A nanobody against a PC4-like domain

A phenylalanine on a β-strand was the landmark of this site, which also took in a helix and the acidic, serine-rich tail beyond it. The target was a Planctomycetia protein containing a transcriptional coactivator p15 (PC4) C-terminal domain. No binder here was made or assayed; all structures and binding effects were predicted.

Target sequence: MTDKKKPIDTVRLPGGMKATTWFNTSEKGKTFTTTTITRTFKGKDGFKDSTSFSHDELLKVAKIAEQAYDRITDIKASEADKSNDSSED

Starting nanobody: QVQLQESGGGLVQAGGSLRLSCVASGRYLSGYPVVWFRQAPGKERKFVAAIWLEYTDYAESVKGRFTISRDNAKNTVHLQMNSLKPEDTAVYYCHSKDNKYGEDYWGKGTQVTVSS

Computed backbone of the complex, before any changes:
Amino acid sequence: MTDKKKPIDTVRLPGGMKATTWFNTSEKGKTFTTTTITRTFKGKDGFKDSTSFSHDELLKVAKIAEQAYDRITDIKASEADKSNDSSED
Amino acid sequence: QVQLQESGGGLVQAGGSLRLSCVASGRYLSGYPVVWFRQAPGKERKFVAAIWLEYTDYAESVKGRFTISRDNAKNTVHLQMNSLKPEDTAVYYCHSKDNKYGEDYWGKGTQVTVSS
């Protein structure tokens, strides 16, 4: 680990495409999530990630972004519903 | 109504350790981010550490020394503070925000004093 945390979620599509979502906090303590969208490809020295996409890949970017949005929305809603139940104490 | 209560502060020598607790009533903490802040006299309140579910984040000044964790059975979030320095002296507050357009909830704070 290069000081990186565990990601909240990773969504994958064919062609090495993934959207990875992380928990973050601003310098002022505001919490939020960020998502990186990358494509894994085989380079000269092994597998690498790229944030560049060909014209033909742009609809996959749109689809993976929608899927990541839906999954993170569902995670936040499901955990909030559990926390809004009565406290065990 | 959500209430937060901090505990575990005190006086400790530099290099020592303290463990803070933030106990909640009125809802489970695990579904919302919980953030520790600290405020030294005459200074602005500053972010220290945050936890949501199993995911954590830390201010650079405390990375490697402080660990935030959650005990769901007791509806409690802890801040383990190791290798304390005089610059860590502050009142420590826990905070939770209601993400359904809700309100910020703060504890009353617990004093941590690190002597050199």
């Amino acid at each position: 680990m290069t000081d990186k945390k565990k990601p909240i979620d990773t969504v994958r599509l064919p062609g090495g495409m993934k959207a990875t979502t992380w928990f973050n906090t601003s310098e002022k303590g505001k919490t939020f999530t960020t998502t990186t969208i990358t494509r894994t490809f085989k380079g000269k020295d092994g597998f690498k990630d790229s944030t560049s996409f060909s014209h033909d890949e742009l609809l996959k970017v749109a689809k993976i972004a929608e899927q990541a949005y839906d999954r993170i929305t569902d995670i936040k809603a499901s955990e909030a519903d559990k926390s809004n139940d009565s406290s065990e104490d | 109504q959500v209430q937060l209560q901090e505990s575990g502060g005190g006086l400790v020598q530099a290099g020592g350790s303290l463990r803070l607790s933030c106990v909640a009533s009125g809802r489970y903490l695990s579904g919302y981010p919980v953030v520790w802040f600290r405020q030294a006299p005459g200074k602005e309140r500053k972010f220290v550490a945050a936890i949501w579910l199993e995911y954590t984040d830390y201010a650079e000044s405390v990375k490697g020394r402080f660990t935030i964790s959650r005990d769901n059975a007791k509806n409690t979030v802890h801040l383990q503070m190791n290798s304390l320095k005089p610059e860590d002296t502050a009142v420590y507050y826990c905070h939770s925000k209601d993400n359904k357009y809700g309100e910020d909830y703060w504890g009353k704070g617990t004093q941590v004093t690190v002597s050199s």

Residues were numbered sequentially along each chain, not by an antibody scheme. The nanobody's CDR2 gathered around the target's Phe23, CDR1 lay against the helix end at Ser83, and Lys100 of CDR3 paired with the target's Asp81. Each variant was compared with the parent sequence, the best design up to that point.

Carrying A50I and I51L in CDR2, the binder was predicted to interact more weakly than the parent sequence. Its small Ala50 had rested on the target's Phe23, which Ile51 only grazed. A branched side chain may have crowded that spot, but the variant had no reliable pose to show it.

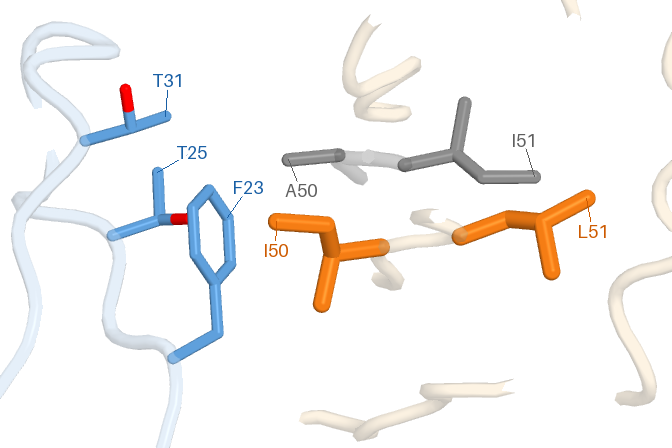
A50I and I51L near the target's Phe23, Thr25 and Thr31, with old side chains gray, new ones orange and target residues blue. Each close-up shows one of several predicted models, with close polar atoms joined by dashes; the description keeps to bonds found in a majority of the models.

In a word, the prediction for L29F and Y32W in CDR1 was neutral. The binder's Tyr32 had lain against the target's Ala80 and Ser83 and hydrogen-bonded to Asn84, whereas tryptophan only brushed the latter two. Phe29 found no steady partner, and the binder's Lys100 lost its salt bridge. The contacts did not explain why these losses were tolerated.

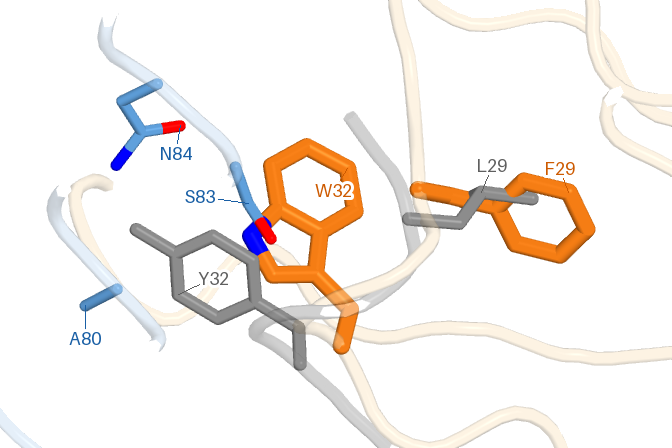
Y32W and L29F with the target's Ala80, Ser83 and Asn84.

Y32W with D57N was a probable improvement in the model, and became the parent sequence. This time the binder's Trp32 settled on the target's Ala80 and Ser83. In CDR2, Asn57 gave up the aspartate's salt bridge to the target's Lys5, but kept a hydrogen bond to Thr25, touched Asn24 and bonded to the Phe23 backbone. An amide can donate hydrogen bonds as well as accept them, which plausibly suited the strand, although neither swap was tried alone.

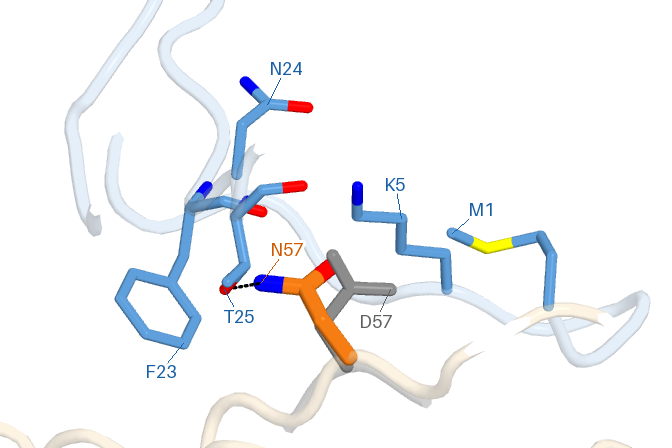
D57N with the target's Met1, Lys5, Phe23, Asn24 and Thr25.

With Y28Q and N57M, predicted binding fell below that of the parent sequence, and no dependable pose emerged. The swaps removed a CDR1 ring lying on the target's Ser83 and Ser86, and the amide bonded to its strand. Either loss could have been responsible.

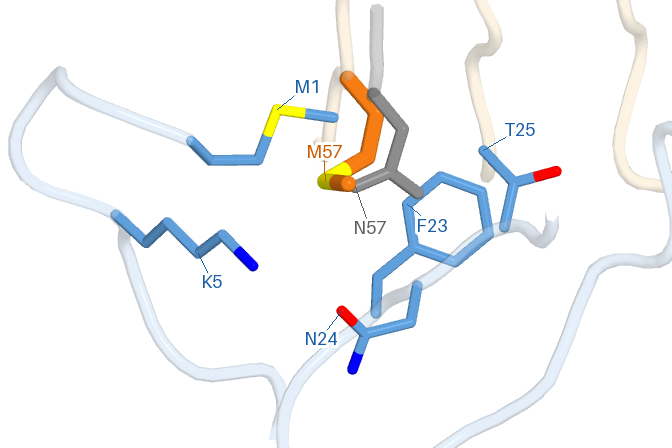
N57M with the target's Met1, Lys5, Phe23, Asn24 and Thr25.

The computed verdict on G26D, W32R and Y55R was neutral. The binder's Arg55 lay along the target's Lys6, Ile8 and Phe23 much as tyrosine had, moving its backbone hydrogen bond from Ile8 to Pro7. Arginine's long stem and flat tip may have stood in for the ring. The binder's Arg32 traded helix packing for a hydrogen bond to the target's Asn84, while position 26 remained without a steady contact.

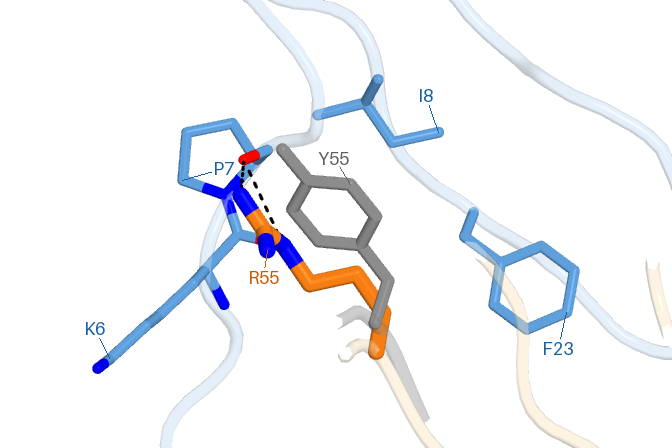
Y55R with the target's Lys6, Pro7, Ile8 and Phe23.

Y28F and N57I were a probable impairment of modelled binding. The binder's Ile57 still covered the target's Phe23, Asn24 and Thr25 but made none of the amide's hydrogen bonds, suggesting that covering the strand was not enough. The binder's Phe28 kept the contact with the target's Ser86 and a backbone bond to Ser83, but no longer packed against Ser83.

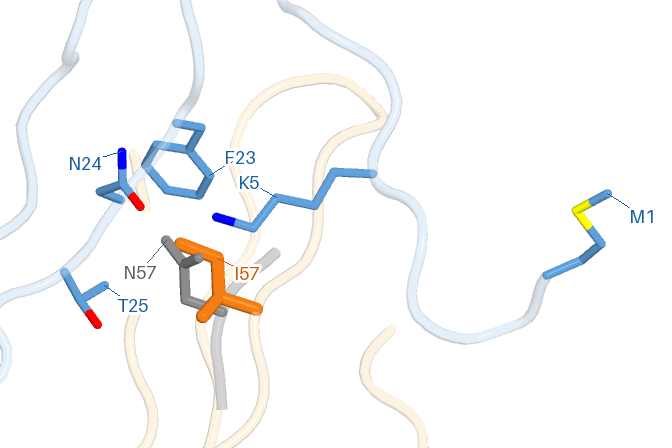
N57I with the target's Met1, Lys5, Phe23, Asn24 and Thr25.

Bearing S30Y, P33H and W52Y, the binder had a far weaker predicted interaction and could not be placed with confidence. Its Trp52 had spanned the target's Ile8 and Phe23 on the strands and Ile75 and Lys76 on the helix, a reach that tyrosine might not match. Histidine also displaced the compact proline resting on the target's Thr31, and the swap at 30 added bulk near Ser83, so the cause remained open.

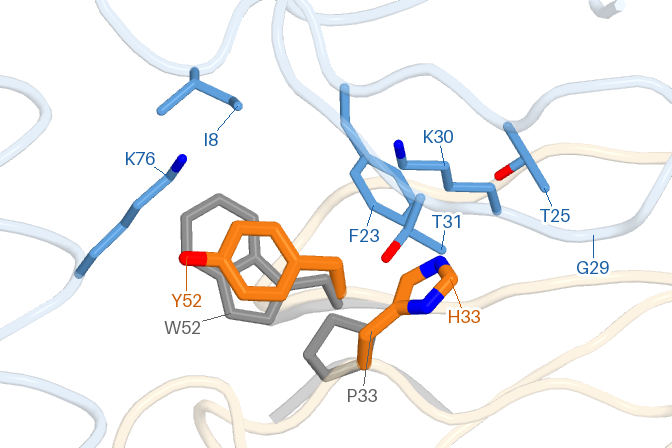
W52Y and P33H, laid onto the earlier design's pose, with the target's Ile8, Phe23, Thr25, Gly29, Lys30, Thr31 and Lys76.

For Y28R, G31D and Y55Q, the prediction came down to one word: worse. The binder's Asp31 brought a negative charge close to the target's Glu79, a likely repulsion. Its Gln55 lost the ring's packing on the target's Pro7 and Ile8, and its Arg28 left Ser83 and Ser86 to make only glancing contact with Lys82.

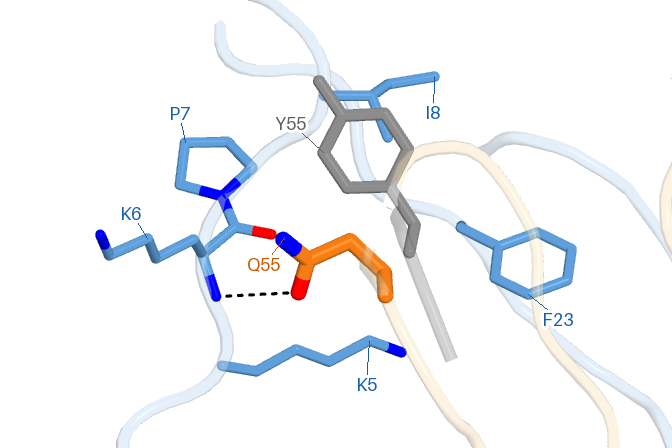
Y55Q with the target's Lys5, Lys6, Pro7, Ile8 and Phe23.

Y28N, L53H and N57L amounted to a large predicted impairment, with no trustworthy pose. Leucine at the binder's position 57 resembled asparagine in size but had no side-chain group to bond with the strand. The variant also gave up the ring at 28 and the leucine lying against the target's Glu79.

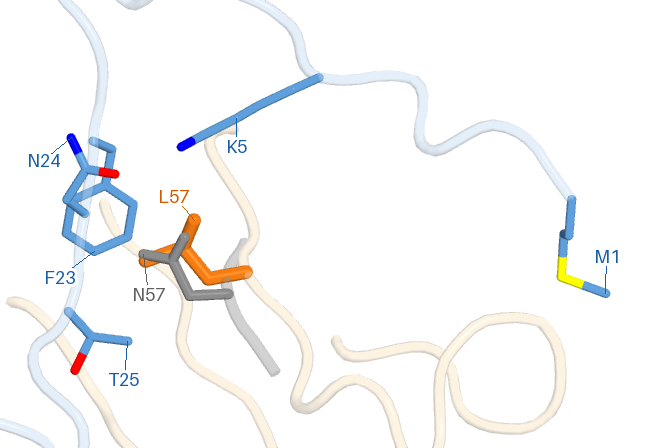
N57L with the target's Met1, Lys5, Phe23, Asn24 and Thr25.

With Y28S and W52F, the binder was expected to hold the target less well than the parent sequence did. Its placement was uncertain, but both swaps shrank side chains that had lain on the target. Phenylalanine kept the aromatic character of position 52, though perhaps with too little area to join strands and helix.

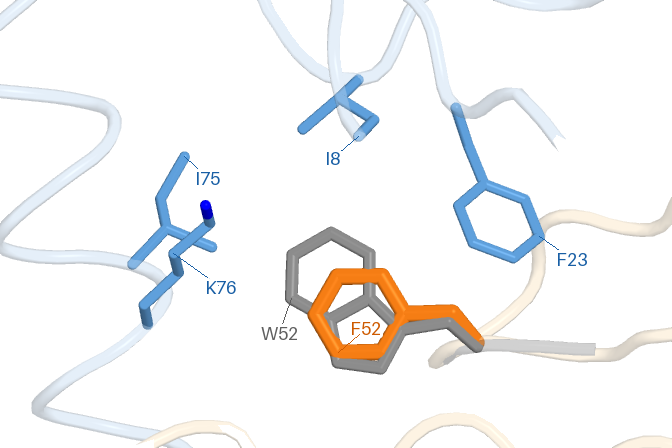
W52F with the target's Ile8, Phe23, Ile75 and Lys76.

L29I, S30R and Y101R were, in a word, better by prediction, and all were carried forward. Where the binder's Ser30 had scarcely reached the target, arginine lay against Lys82 and bonded through its backbone to Ser83. The binder's Tyr28 gained packing and a backbone pairing with the target's Asp85. Ile29 stayed marginal and Arg101 had no steady partner, although added positive charge may have suited the acidic tail.

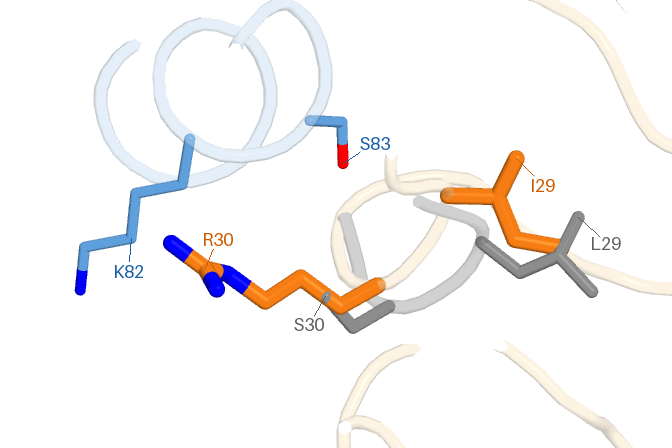
S30R and L29I with the target's Lys82 and Ser83.

G31Y, W52L and K100S brought a severe predicted impairment, leaving no credible pose. Together they put a ring where the binder's glycine had approached the target's Ser83, shortened the side chain bridging strands and helix, and removed the charge paired with the target's Asp81. Their effects could not be separated.

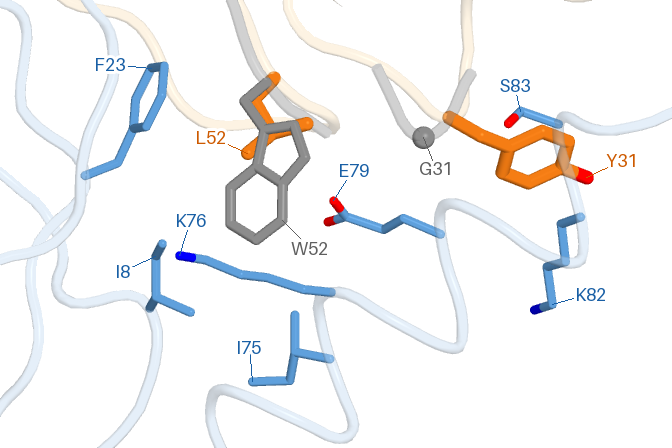
W52L and G31Y with the target's Ile8, Phe23, Ile75, Lys76, Glu79, Lys82 and Ser83.

Carrying V35Y and W52I, the binder was predicted to interact far more weakly, again without a settled pose. Its Val35 had just reached the target's Gly29 and Thr31, where tyrosine may have lacked room. Isoleucine, though hydrophobic, offered much less surface than tryptophan to the target's Ile8 and Phe23.

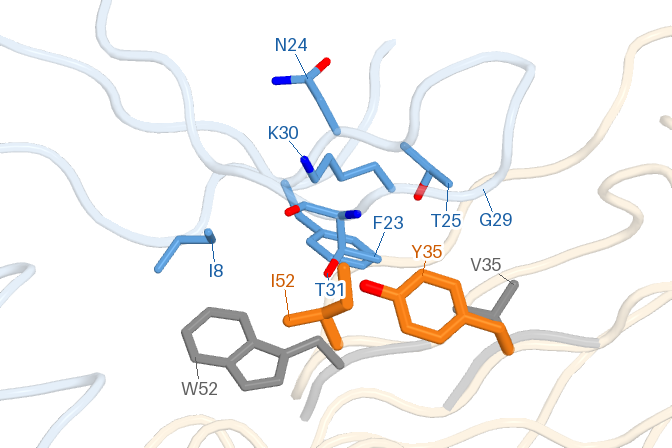
W52I and V35Y, laid onto the earlier design's pose, with the target's Ile8, Phe23, Asn24, Thr25, Gly29, Lys30 and Thr31.

The computed result of I29V, R30K and K100F was, simply put, worse. The binder's Val29 packed against the target's Ser83, but its Lys30 kept none of arginine's contacts despite having the same charge. Its Phe100 lost both the packing on the target's Ala80 and the salt bridge to Asp81, and its Tyr28 came away from Asp85. The hold on the helix and tail appeared to have loosened.

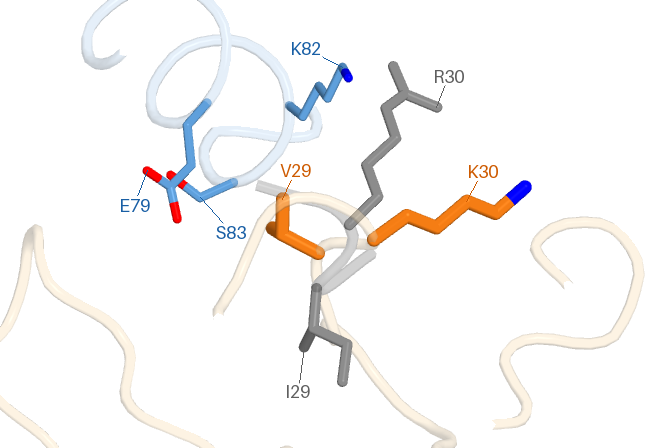
R30K and I29V with the target's Glu79, Lys82 and Ser83.

A50S and L53M were a probable improvement in modelled binding and entered the parent sequence. The binder's Ser50 kept alanine's packing on the target's Phe23 and Thr25 and added a hydrogen bond to Thr25, supplying a polar partner with little extra bulk. Its Met53 lay on the target's Glu79 as leucine had, and Trp52 now reached that residue too. These gains apparently outweighed the loss of CDR1 backbone bonds to the target's Ser83 and Asp85.

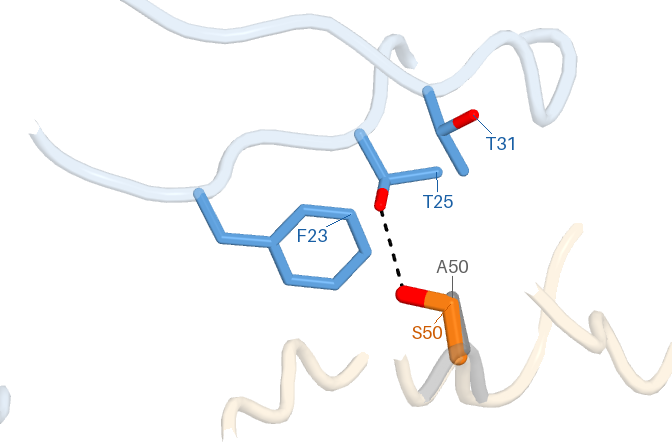
A50S with the target's Phe23, Thr25 and Thr31.

With K100R and E103K in CDR3, the predicted interaction roughly matched that of the parent sequence, and neither swap was kept. Arginine reproduced lysine's salt bridge to the target's Asp81, while the binder's position 103 had no steady contact with either charge.

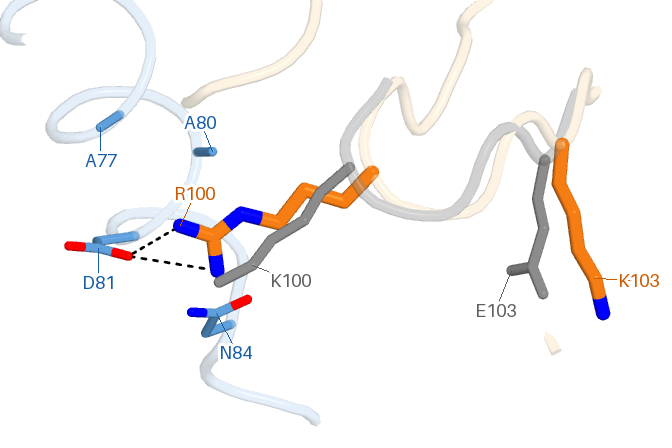
K100R and E103K with the target's Ala77, Ala80, Asp81 and Asn84.

In a word, T56P, K97R and K100R were predicted to be better, and all were retained. Here the binder's Arg100 kept the bridge to the target's Asp81, lay on Ala80, and hydrogen-bonded to Asn84 and the Ala77 backbone. The binder's Arg30 and Gly31 were both bonded to the target's Ser83 again. Pro56 and Arg97 made no steady contact, but since K100R had appeared in a neutral variant, they may have helped by shaping the loops.

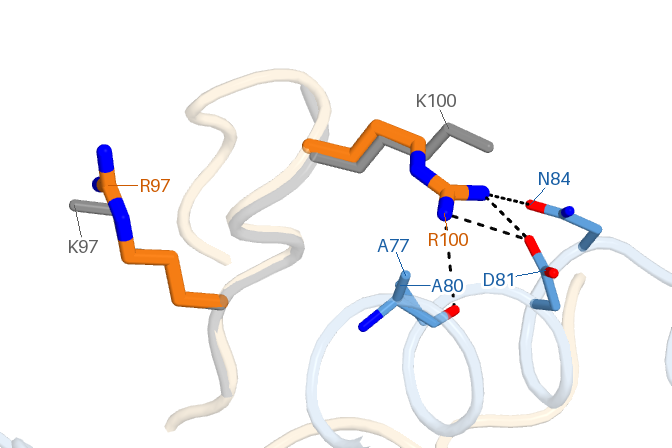
K100R and K97R with the target's Ala77, Ala80, Asp81 and Asn84.

That variant was the best overall, combining L29I, S30R, Y32W, A50S, L53M, T56P, D57N, K97R, K100R and Y101R. Its predicted binding was far better than that of the starting nanobody, although the modelled interface was only moderately confident.

Final nanobody: QVQLQESGGGLVQAGGSLRLSCVASGRYIRGWPVVWFRQAPGKERKFVASIWMEYPNYAESVKGRFTISRDNAKNTVHLQMNSLKPEDTAVYYCHSRDNRRGEDYWGKGTQVTVSS

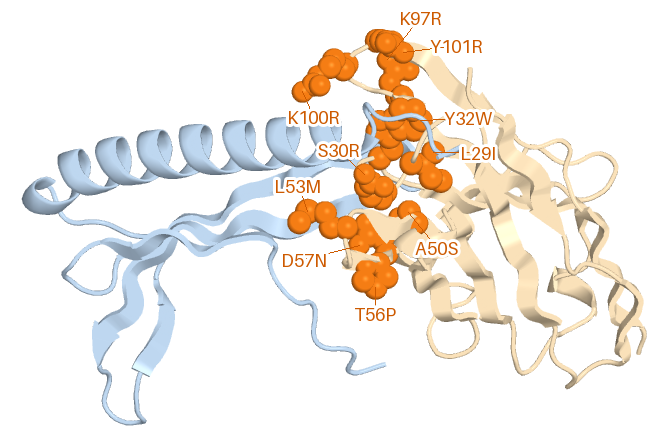
The final complex, with the target pale blue, the binder pale orange and side chains that differ from the start as orange spheres.

The predictions favored a CDR2 built around the target's Phe23. That meant tryptophan at 52 to join strands and helix, a long or aromatic side chain at 55 to cover Ile8, and small or hydrogen-bonding residues facing Thr25, best of all Ser50 and Asn57. Along the target's helix and tail, they favored the binder's Tyr28, Arg30 and Gly31, with a positive side chain at 100 for Asp81. They weighed against smaller residues at 52, hydrophobic ones at 57, bulk at 35 or 50, an acid at 31 and replacement of Tyr28. Because the swaps always came in groups, and every hydrophobic swap at 57 accompanied one at 28, these preferences remained inferences.